Reading a Nanobody's Grip on the UPF0102 Protein EDD72_12213

The target is the UPF0102 protein EDD72_12213 from Bacillaceae; the chain used here may be only one domain of it. The binder is a nanobody, a single antibody domain that makes most of its contacts through three loops, CDR1, CDR2 and CDR3. Structures and binding effects alike are computed, not measured at the bench, so whether any of these designs really binds is unknown. Residues are numbered straight along each chain as shown.

Target sequence: MTIQRKILGKWGEEKAKEYLLSQGYVLIEENWRTRYGELDLIMLDQGTVVFIEVRTKSNLHYGKAIESIDQRKQHKLLLTAQAFLQSKKWWDRPIRFDMVSLDKIQGVYHIQHVKDIINY

Starting design: QVQLQESGGGLVQPGGSLRLSCAASGSTFNLLRIGWYRQAPGKQRELVAAIILIGLTKYADSVKGRFTISRDNAKNTVYLQMNSLKPEDTAVYYCTARQMSSTEFYWGQGTQVTVSS

In silico complex, binder last:
């Protein structure tokens, strides 16, 4: 990973966080890491614990829109989320997995928030 | 819209074993939690065991080491293996489930487990 990609990724996470805070979400954790993977943002939406995957378009190697997260990534997210819930003993709270995408269009980044991105 | 059907209850002697099954049908996607509660006469319902998300398990202290919860995803079925049963395990056992974004529990009709000599 190049330094420029790391800086852009961290910038994207900061912008996603700022956006969600402006929408009334409450920050719980950021960059929460286990041996299974990392959760970019963990926020509270009126009692629901929301695990947020952040993606920046200029970081897109995938060509895939937001239509799906590949099965391997989905599995890692689920494993990491259950570790987080265990660490907080939050096994009865409602949860949700969202994506925030930052797409560069004509030199300007646009934010897109998609709720409920995981079906397992 | 999750339907839960329990089976496997019955009468067993102290020290014996039973295996409960819970078949889930309907909208079984995105389950946060599926597992077992029990209610003995004159007592409140209590958690016995649950699977959270894809494999995190939780047990009541009173059953740890004796009961094992497991899931067969291909059959949408959750099992409760109950070993070294005691008279105090006598109760109606309920399968329960909850979807990720919901605070409501779905409940089965219950299956009786009776442990007596």
């Amino acid at each position: 990973m190049t330094i420029q990609r790391k800086i852009l990724g961290k910038w994207g996470e900061e912008k996603a966080k700022e956006y969600l805070l402006s929408q009334g979400y409450v920050l719980i954790e950021e960059n929460w890491r286990t041996r299974y993977g990392e959760l970019d943002l963990i926020m509270l939406d009126q009692g629901t614990v929301v695990f947020i995957e952040v993606r920046t378009k200029s970081n897109l190697h995938y060509g895939k829109a937001i239509e799906s997260i590949d099965q391997r990534k989905q599995h890692k997210l689920l494993l990491t989320a259950q570790a987080f819930l265990q660490s907080k003993k939050w096994w009865d709270r409602p949860i949700r997995f969202d994506m925030v995408s930052l797409d560069k269009i004509q030199g300007v980044y646009h934010i897109q928030h998609v709720k409920d991105i995981i079906n397992y | 819209q999750v339907q839960l059907q329990e089976s496997g209850g019955g009468l067993v002697q102290p020290g014996g074993s039973l295996r409960l099954s819970c078949a889930a049908s309907g909208s079984t996607f995105n389950l946060l939690r599926i597992g077992w509660y029990r209610q003995a006469p004159g007592k409140q319902r209590e958690l016995v065991a649950a699977i959270i998300l894809i494999g995190l398990t939780k047990y009541a202290d009173s059953v740890k080491g004796r009961f094992t919860i497991s899931r067969d995803n291909a059959k949408n079925t959750v099992y409760l293996q109950m070993n070294s049963l005691k008279p105090e395990d006598t109760a109606v056992y309920y399968c329960t489930a909850r979807q990720m974004s919901s605070t409501e529990f779905y409940w089965g009709q219950g299956t009786q487990v009776t442990v007596s000599s």

In the starting model, the nanobody sits against a target helix (His75 to Gln86), a strand (Ile95 to Phe97) and two loops (Trp91 to Pro94, and Asp116 to Tyr120). CDR1 reaches both loops: the binder's Asn30 and Leu31 hydrogen-bond to the target's Tyr120, Leu32 rests on Ile95, and Arg33 forms a salt bridge with Asp92. CDR2 covers the helix, with Leu53, Ile54 and Leu56 along it and Ile52 and Lys58 against Trp91. In CDR3, Arg98 hydrogen-bonds to the loop backbone, Met100 lies by the strand and Thr103 touches Pro94. Each variant below changes the running best, which at first is this design.

Give a verdict on leucine 56 to alanine together with methionine 100 to tryptophan: tighter, looser, or same predicted binding? The binder's Leu56, in CDR2, packs on the target's Gln82 and Gln86. Met100, in CDR3, packs on Ile95, Phe97 and Tyr120, and its backbone pairs with that of Ile95.

Looser, by a large predicted margin, so the running best stands. The model settles on no reliable pose, so new contacts can't be read. One mutation removes bulk and the other adds it; either could upset the fit, and this variant can't separate them.

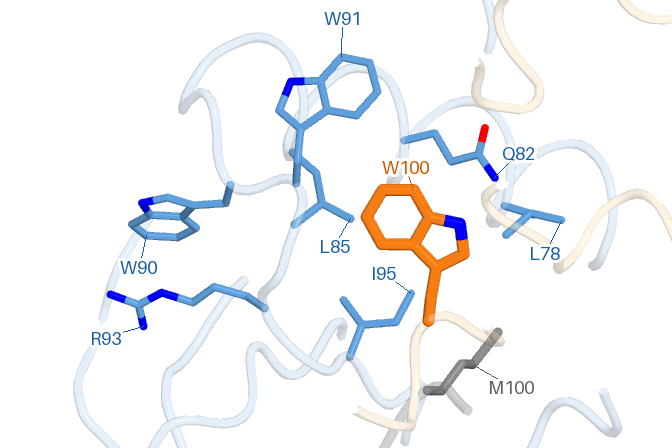
Close-up of methionine 100 to tryptophan, with the old side chain gray, the new one orange and the target's residues, among them Trp91 and Ile95, blue. The close-ups each come from a single predicted structure, whose polar contacts are dashed; the text counts only contacts that most of the models share.

Does arginine 98 to leucine, combined with serine 101 to aspartate, give this binder better predicted affinity for the target than the running best has? Both residues are in CDR3. Arg98 hydrogen-bonds through its side chain to the backbone of the target's Asp92 and Arg93, and packs on Asp92. Ser101 has only slight contact with Pro94 and Ile95.

No, much poorer predicted affinity, and neither mutation is kept. The variant's placement is too uncertain to show what replaces the old contacts. Leucine's side chain can't hydrogen-bond, which probably matters at 98, though the new charge at 101 may contribute.

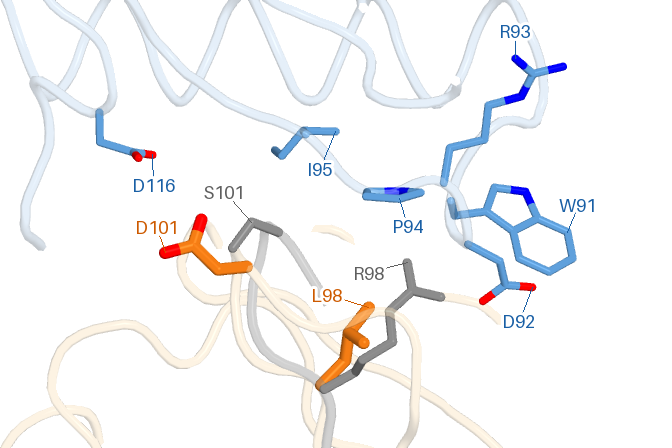
Close-up of arginine 98 to leucine and serine 101 to aspartate, laid onto the earlier design's pose, near the target's Asp92, Arg93 and Ile95.

Quick sanity check on phenylalanine 29 to valine plus isoleucine 52 to tryptophan: predicted gain, loss, or wash? Phe29, in CDR1, lies at the edge of the interface, just reaching the target's Tyr120. Ile52, in CDR2, packs on Trp91.

Loss, and a large one by prediction; the running best is unchanged. No dependable pose emerges. Tryptophan is far bulkier than isoleucine and may not fit in its place, but valine 29 arrives with it, so the cause stays open.

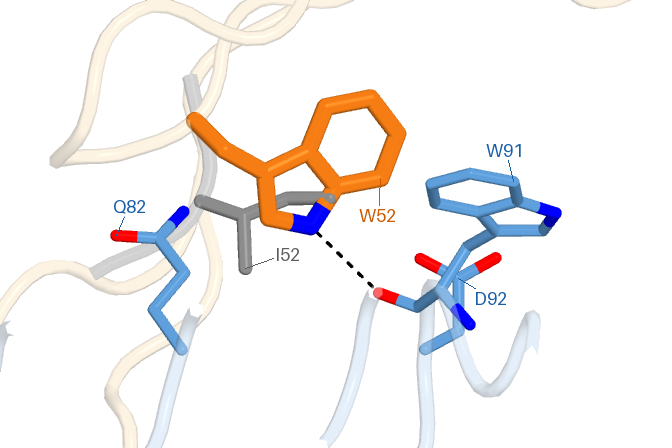
Close-up of isoleucine 52 to tryptophan, with the target's Gln82, Trp91 and Asp92.

In which direction do isoleucine 54 to arginine and leucine 56 to glutamine, made together, push predicted binding? Both sit in CDR2 over the target's helix. Ile54 packs on Leu78, Leu79 and Tyr120, while its backbone hydrogen-bonds to Gln82. Leu56 packs on Gln82 and Gln86.

Downward, and far, according to the prediction. The pair is dropped, and the model offers no firm view of its contacts. A charged arginine is a poor match for the greasy surface of Leu78 and Leu79, a likely part of the problem; the share due to glutamine 56 is unknown.

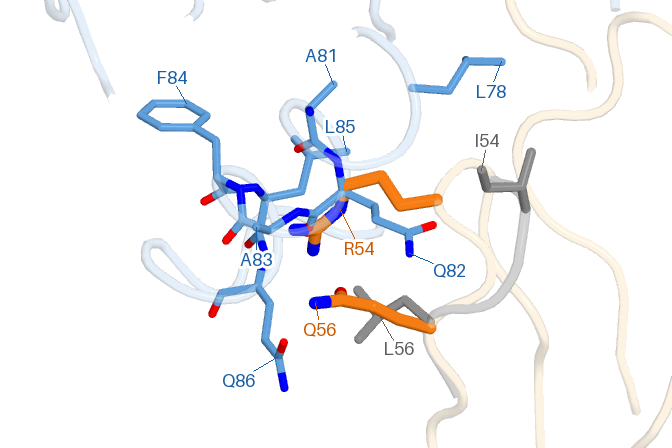
Close-up of isoleucine 54 to arginine and leucine 56 to glutamine, laid onto the earlier design's pose, near the target's Leu78, Gln82 and Gln86.

So if I introduce methionine 100 to tryptophan by itself, does predicted binding go down? The binder's Met100 still packs on the target's Ile95, Phe97 and Tyr120, with its backbone paired to that of Ile95.

Yes, it drops a long way in the prediction, and methionine stays. Here the mutation stands alone, so the loss belongs to it. The pose is again unclear; the likeliest reason is size, since tryptophan's rigid double ring needs more room than methionine's slim, flexible chain.

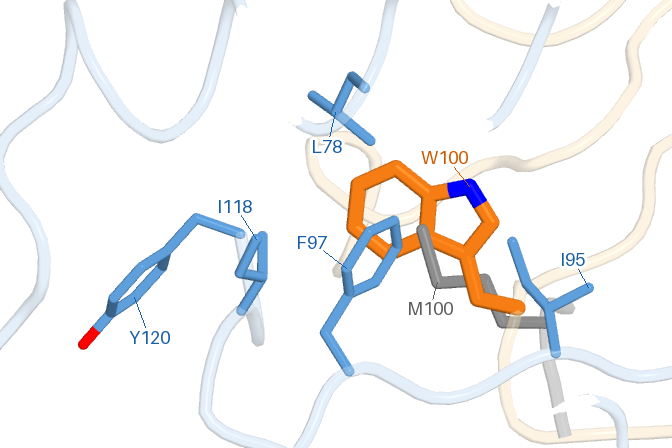
Close-up of methionine 100 to tryptophan, with the target's Leu78, Ile95, Phe97, Ile118 and Tyr120.

How would predicted binding to the target shift if the binder took on arginine 33 to glutamate and phenylalanine 105 to isoleucine? Arg33, in CDR1, forms a salt bridge with the target's Asp92. Phe105, in CDR3, makes only marginal contact with that same aspartate.

It would likely weaken, and by a lot. The running best carries on without either change. Although the model can't place this variant with confidence, glutamate would put a negative charge where a positive one faced Asp92, so repulsion is a reasonable suspicion. The part played by isoleucine 105 can't be told.

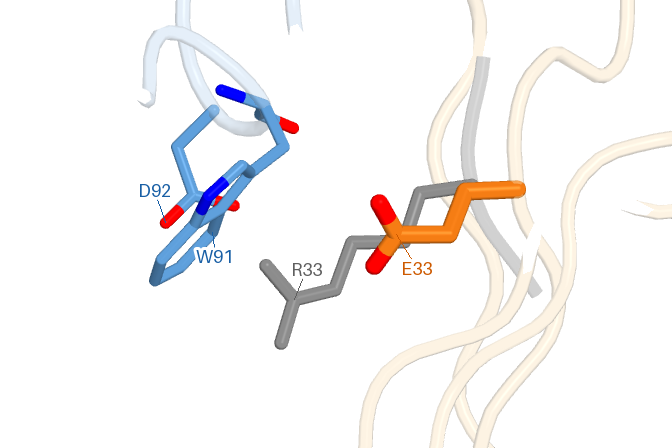
Close-up of arginine 33 to glutamate, laid onto the earlier design's pose, beside the target's Trp91 and Asp92.

Give a verdict on asparagine 30 to methionine with threonine 103 to aspartate: tighter, looser, or same predicted binding? Asn30, in CDR1, packs on the target's Asn119 and hydrogen-bonds to the backbone of Tyr120 through both its side chain and its own backbone. Thr103, in CDR3, packs on Pro94.

Looser, and heavily so by prediction; both original residues remain. There is no pose to trust, hence no new contacts to describe. Methionine can't replace the hydrogen bond from asparagine's side chain, a plausible cost, but aspartate 103 could also be to blame.

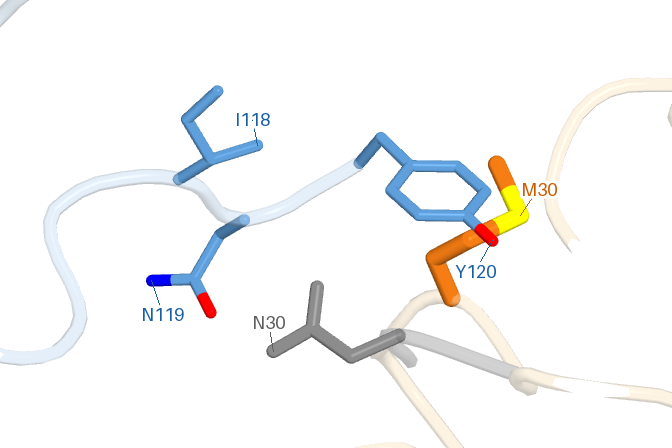
Close-up of asparagine 30 to methionine, laid onto the earlier design's pose, near the target's Ile118, Asn119 and Tyr120.

Does arginine 33 to isoleucine give this binder better predicted affinity for the target than the running best has? This is the CDR1 arginine that forms a salt bridge with the target's Asp92, now the only residue changed.

No, poorer predicted affinity: a plain loss, and arginine 33 is retained. What isoleucine would touch is uncertain in the model. Being uncharged, it can't form the salt bridge, which may explain the drop on this particular background.

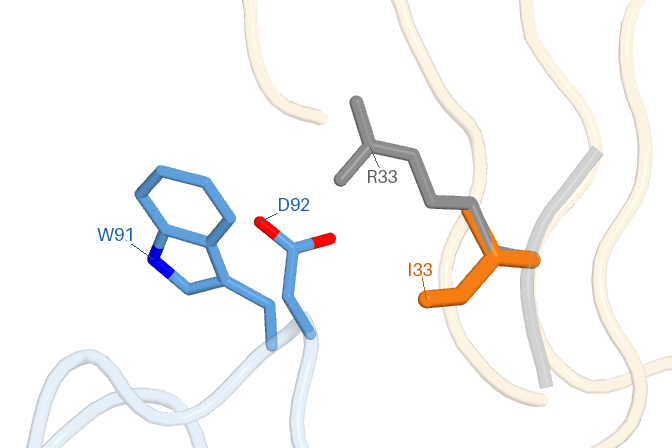
Close-up of arginine 33 to isoleucine, laid onto the earlier design's pose, beside the target's Trp91 and Asp92.

Quick sanity check on leucine 32 to glutamine: predicted gain, loss, or wash? The binder's Leu32, in CDR1, packs on the target's Ile95.

Gain, a plain one by prediction, and glutamine 32 joins the running best. Its side chain hydrogen-bonds to the backbone of Arg93 and Ile95, and it packs on Pro94 and Ile95. Nearby, Ser101 takes up a backbone-to-backbone hydrogen bond with Ile95 while Met100 gives one up. The likely reason is polarity: glutamine can bond to exposed backbone, and leucine's side chain can't.

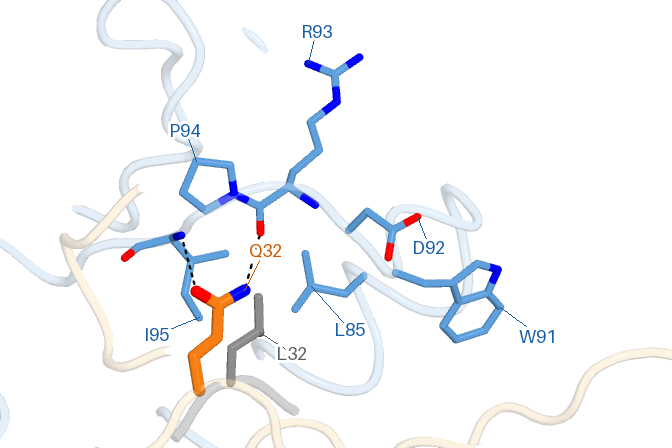
Close-up of leucine 32 to glutamine, with the target's Arg93, Pro94 and Ile95 among the residues drawn.

In which direction do glutamine 32 to alanine and lysine 58 to methionine, made together, push predicted binding? Gln32 has the hydrogen bonds to the backbone of the target's Arg93 and Ile95 just described. Lys58, in CDR2, packs on Trp91.

Downward, by a large predicted step, so the running best keeps both residues. The modelled complex is too unsure to give new contacts. Alanine is too short and nonpolar to make glutamine's hydrogen bonds, which fits the loss, but methionine 58 may share in it.

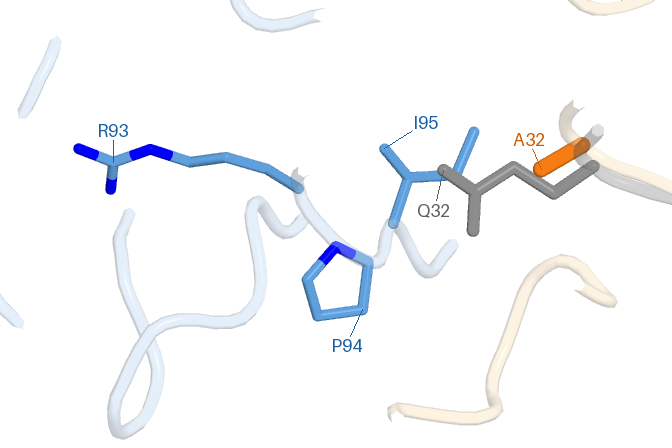
Close-up of glutamine 32 to alanine, with the target's Arg93, Pro94 and Ile95.

So if I introduce isoleucine 52 to leucine and leucine 56 to isoleucine, does predicted binding go down? In CDR2, Ile52 packs on the target's Trp91, and Leu56 now touches Trp91 as well as Gln82 and Gln86.

Yes, it drops sharply in the prediction, and the swap isn't adopted. All the side chains involved are greasy and equal in size, differing only in where they branch. Shape may therefore matter here, but without a solid pose the contacts don't explain the result.

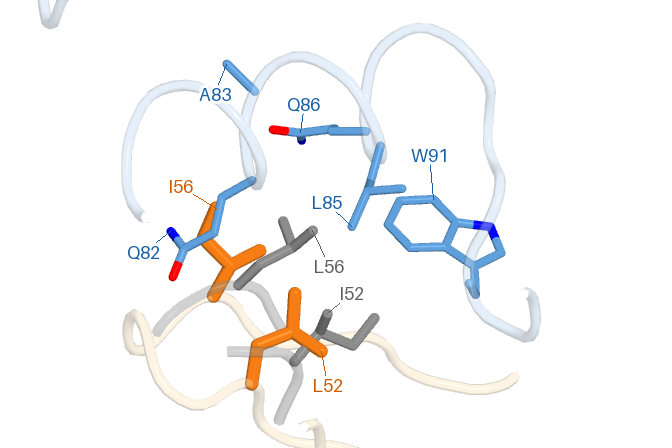
Close-up of isoleucine 52 to leucine and leucine 56 to isoleucine, laid onto the earlier design's pose, near the target's Gln82, Gln86 and Trp91.

How would predicted binding to the target shift if the binder took on methionine 100 to tryptophan now that glutamine 32 is in place? On this background, Met100 packs on the target's Phe97 and Tyr120, and no longer has its backbone bond to Ile95.

It would likely weaken, again by a large amount, and methionine is kept. The model can't commit to an arrangement for tryptophan. Its bulk remains the simplest suspect, and the change at 32 doesn't relieve the problem.

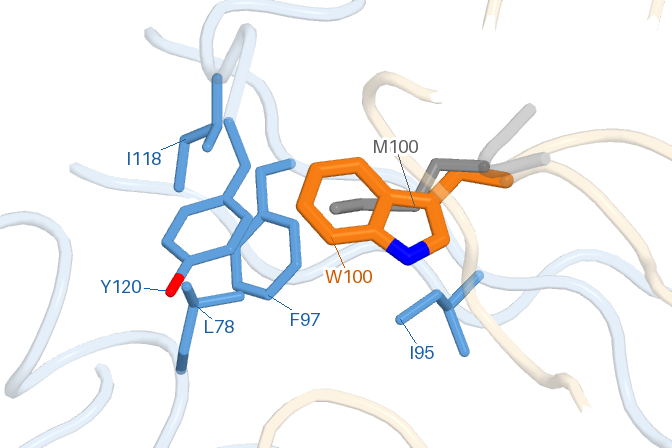
Close-up of methionine 100 to tryptophan on the glutamine 32 background, with the target's Ile95, Phe97 and Tyr120 among the residues drawn.

Give a verdict on leucine 56 to alanine alone: tighter, looser, or same predicted binding? The binder's Leu56 packs on the target's Gln82, Gln86 and Trp91.

Looser, with a large predicted loss, so leucine 56 stays for now. No partner mutation clouds the reading. The pose is doubtful, but alanine is much smaller and should cover less of the target, a probable cause.

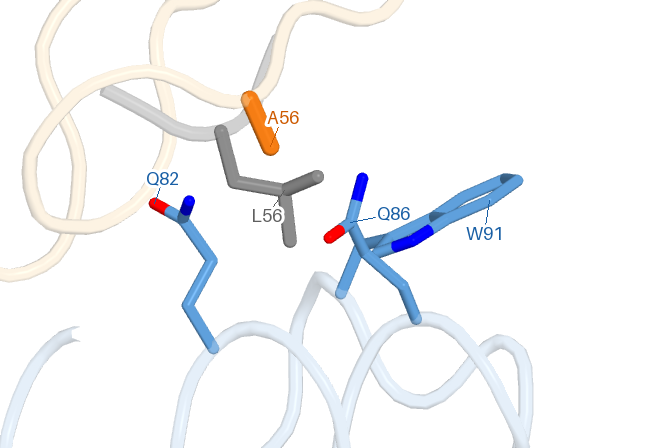
Close-up of leucine 56 to alanine, with the target's Gln82, Gln86 and Trp91.

Does arginine 98 to phenylalanine, along with serine 102 to methionine, give this binder better predicted affinity for the target than the running best has? Arg98 hydrogen-bonds to the backbone of the target's Asp92 and Arg93 and packs on Pro94. Ser102, also in CDR3, only grazes Pro94.

No, far poorer predicted affinity, and the pair goes no further. Once more the model yields nothing firm about the new contacts. Phenylalanine has no side-chain group to hydrogen-bond with the backbone, which probably hurts, though methionine 102 can't be cleared.

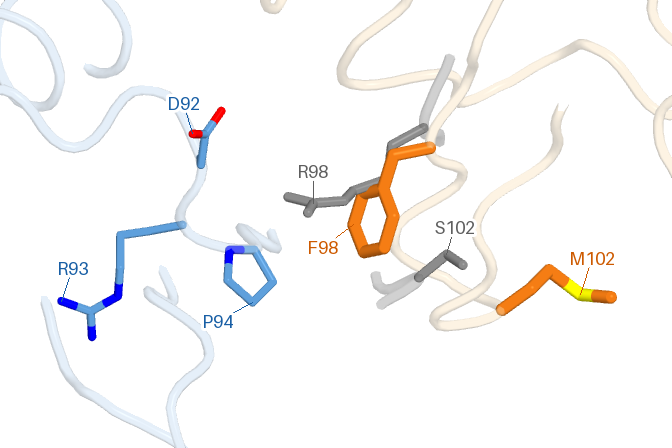
Close-up of arginine 98 to phenylalanine and serine 102 to methionine, with the target's Asp92, Arg93 and Pro94.

Quick sanity check on arginine 98 to isoleucine: predicted gain, loss, or wash? The same CDR3 arginine is at stake, with its hydrogen bonds to the backbone of the target's Asp92 and Arg93, and nothing else changes.

Loss, a large one by prediction, and this time it can be pinned on position 98. Arginine remains. The variant's pose is unresolved, but isoleucine, like any purely greasy side chain, can't supply those hydrogen bonds.

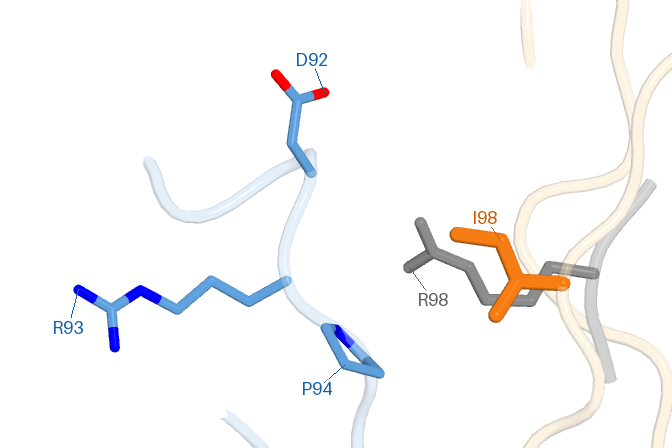
Close-up of arginine 98 to isoleucine, with the target's Asp92, Arg93 and Pro94.

In which direction do leucine 31 to valine and isoleucine 54 to tyrosine, made together, push predicted binding? Leu31, in CDR1, hydrogen-bonds through its backbone to the target's Tyr120. Ile54, in CDR2, packs on Leu78, Leu79 and Tyr120, and its backbone bonds to Gln82.

Downward, and strongly, in the prediction; neither change is carried on. The model leaves the new arrangement open. Tyrosine is larger than isoleucine and carries a polar group, so it may sit badly against the leucines, but valine 31 could contribute.

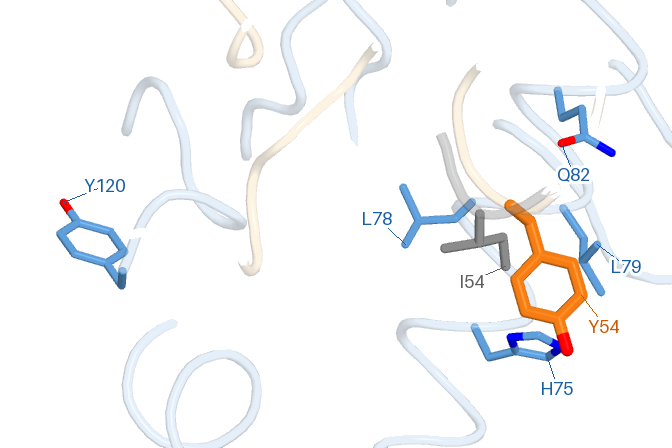
Close-up of isoleucine 54 to tyrosine, with the target's His75, Leu78, Leu79, Gln82 and Tyr120.

So if I introduce glycine 55 to aspartate together with leucine 56 to alanine, does predicted binding go down? Gly55, in CDR2, hydrogen-bonds through its backbone to the target's Gln82. Leu56 packs on Gln82, Gln86 and Trp91.

No, it goes up, a plain predicted improvement, and both mutations enter the running best. Asp55 keeps the backbone bond and adds a side-chain hydrogen bond to Gln82. Ala56 bonds to Gln82 through its backbone and still packs on Gln82 and Trp91. Phe29 now packs on Tyr120 and Ile54 on His75, while Asn30 loses its hydrogen bonds to Ile118 and Tyr120. Since alanine 56 alone fared badly on this same background, aspartate appears to make the difference, probably through its polar side chain; its effect without alanine is untested.

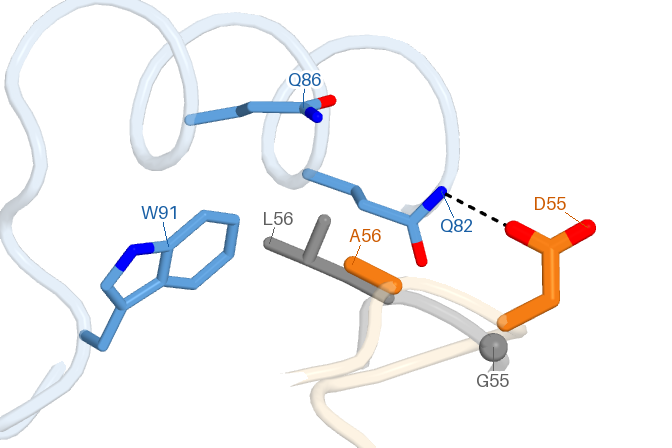
Close-up of glycine 55 to aspartate and leucine 56 to alanine, with the target's Gln82, Gln86 and Trp91.

How would predicted binding to the target shift if the binder took on methionine 100 to tryptophan on this newer background? Met100 now packs on the target's Ile95 and Phe97.

It would likely weaken, plainly this time, and methionine stays. Here the pose can be read: tryptophan packs on Leu78, Ile95, Phe97 and Ile118, more neighbors than methionine had. In exchange, Gln32 loses its packing on Pro94 and its hydrogen bond to the backbone of Ile95, and Arg98 loses its bond to the backbone of Arg93. The bulky ring seems to gain greasy contact at the expense of polar contacts nearby.

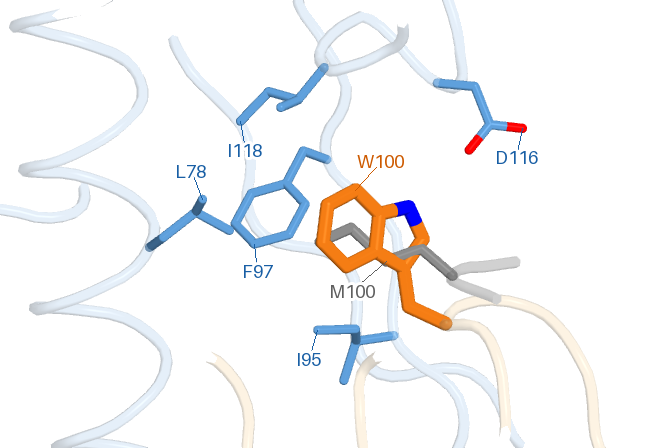
Close-up of methionine 100 to tryptophan on the aspartate 55 and alanine 56 background, with the target's Leu78, Ile95, Phe97 and Ile118 among the residues drawn.

Give a verdict on phenylalanine 29 to leucine plus arginine 33 to isoleucine: tighter, looser, or same predicted binding? In CDR1, Phe29 packs on the target's Asn119 and Tyr120. Arg33 keeps its salt bridge with Asp92 and also hydrogen-bonds to the backbone of Trp91.

Tighter, a plain predicted gain, and both mutations are carried forward. Leu29 still packs on Tyr120, and Ile33 packs on Trp91 and Asp92. Asn30 regains its hydrogen bonds to Tyr120, and Leu47, from the framework, now packs on Trp91; Ser101 loses contact with Arg96, and Thr103 with Pro94. Isoleucine 33 alone was worse on the starting design, so either leucine 29 or the altered background may matter. Greasy contact with Trp91 may repay the lost salt bridge, but the two mutations can't be separated.

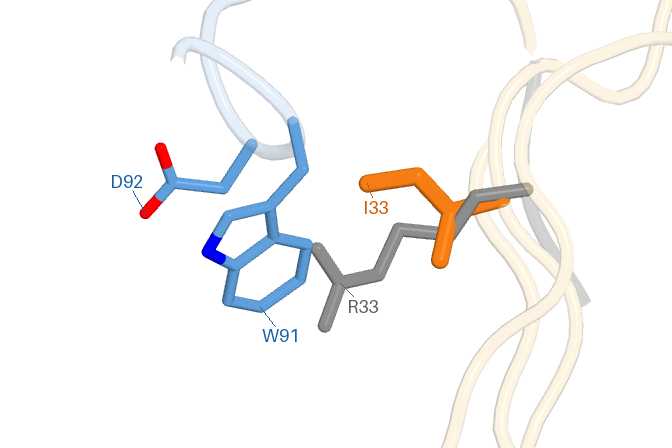
Close-up of arginine 33 to isoleucine, with the target's Trp91 and Asp92.

This last variant is the overall best, and its predicted binding is far better than the starting design's. It carries five changes: leucine 29, glutamine 32, isoleucine 33, aspartate 55 and alanine 56.

Final design: QVQLQESGGGLVQPGGSLRLSCAASGSTLNLQIIGWYRQAPGKQRELVAAIILIDATKYADSVKGRFTISRDNAKNTVYLQMNSLKPEDTAVYYCTARQMSSTEFYWGQGTQVTVSS

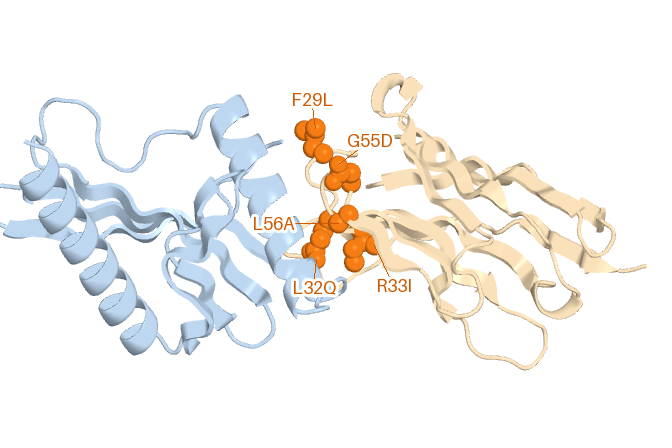
The whole final complex, with the target pale blue, the binder pale orange and the side chains that differ from the start shown as orange spheres.

What does this target want from a binder? The predictions favor polar side chains where its backbone is open to hydrogen bonds. Arginine at 98 serves Asp92 and Arg93, and every greasy replacement does much worse, including isoleucine on its own. Glutamine at 32 serves Arg93 and Ile95 and improves on leucine. Asparagine at 30 bonds to the backbone of Ile118 and Tyr120; its only replacement, methionine, fails alongside another change, so that lesson is softer.

Against the helix and strand, the predictions favor greasy side chains of moderate size. Methionine suits 100, where tryptophan loses on three backgrounds, even when it finds more contacts. Isoleucine looks best at 54, by Leu78 and Leu79, and at 52, by Trp91, though every alternative there was tried with a partner. At 55 and 56, aspartate and alanine work as a pair around Gln82, whereas alanine without aspartate is a marked loss.

Position 33 depends on its surroundings: arginine's salt bridge with Asp92 helps at first, yet isoleucine does well later beside leucine 29. Glutamate there, facing Asp92, looks unwise, though it too was tested with a partner. The predictions advise against trading backbone-bonding side chains for greasy ones, forcing large rings into snug places, or judging a mutation apart from its neighbors.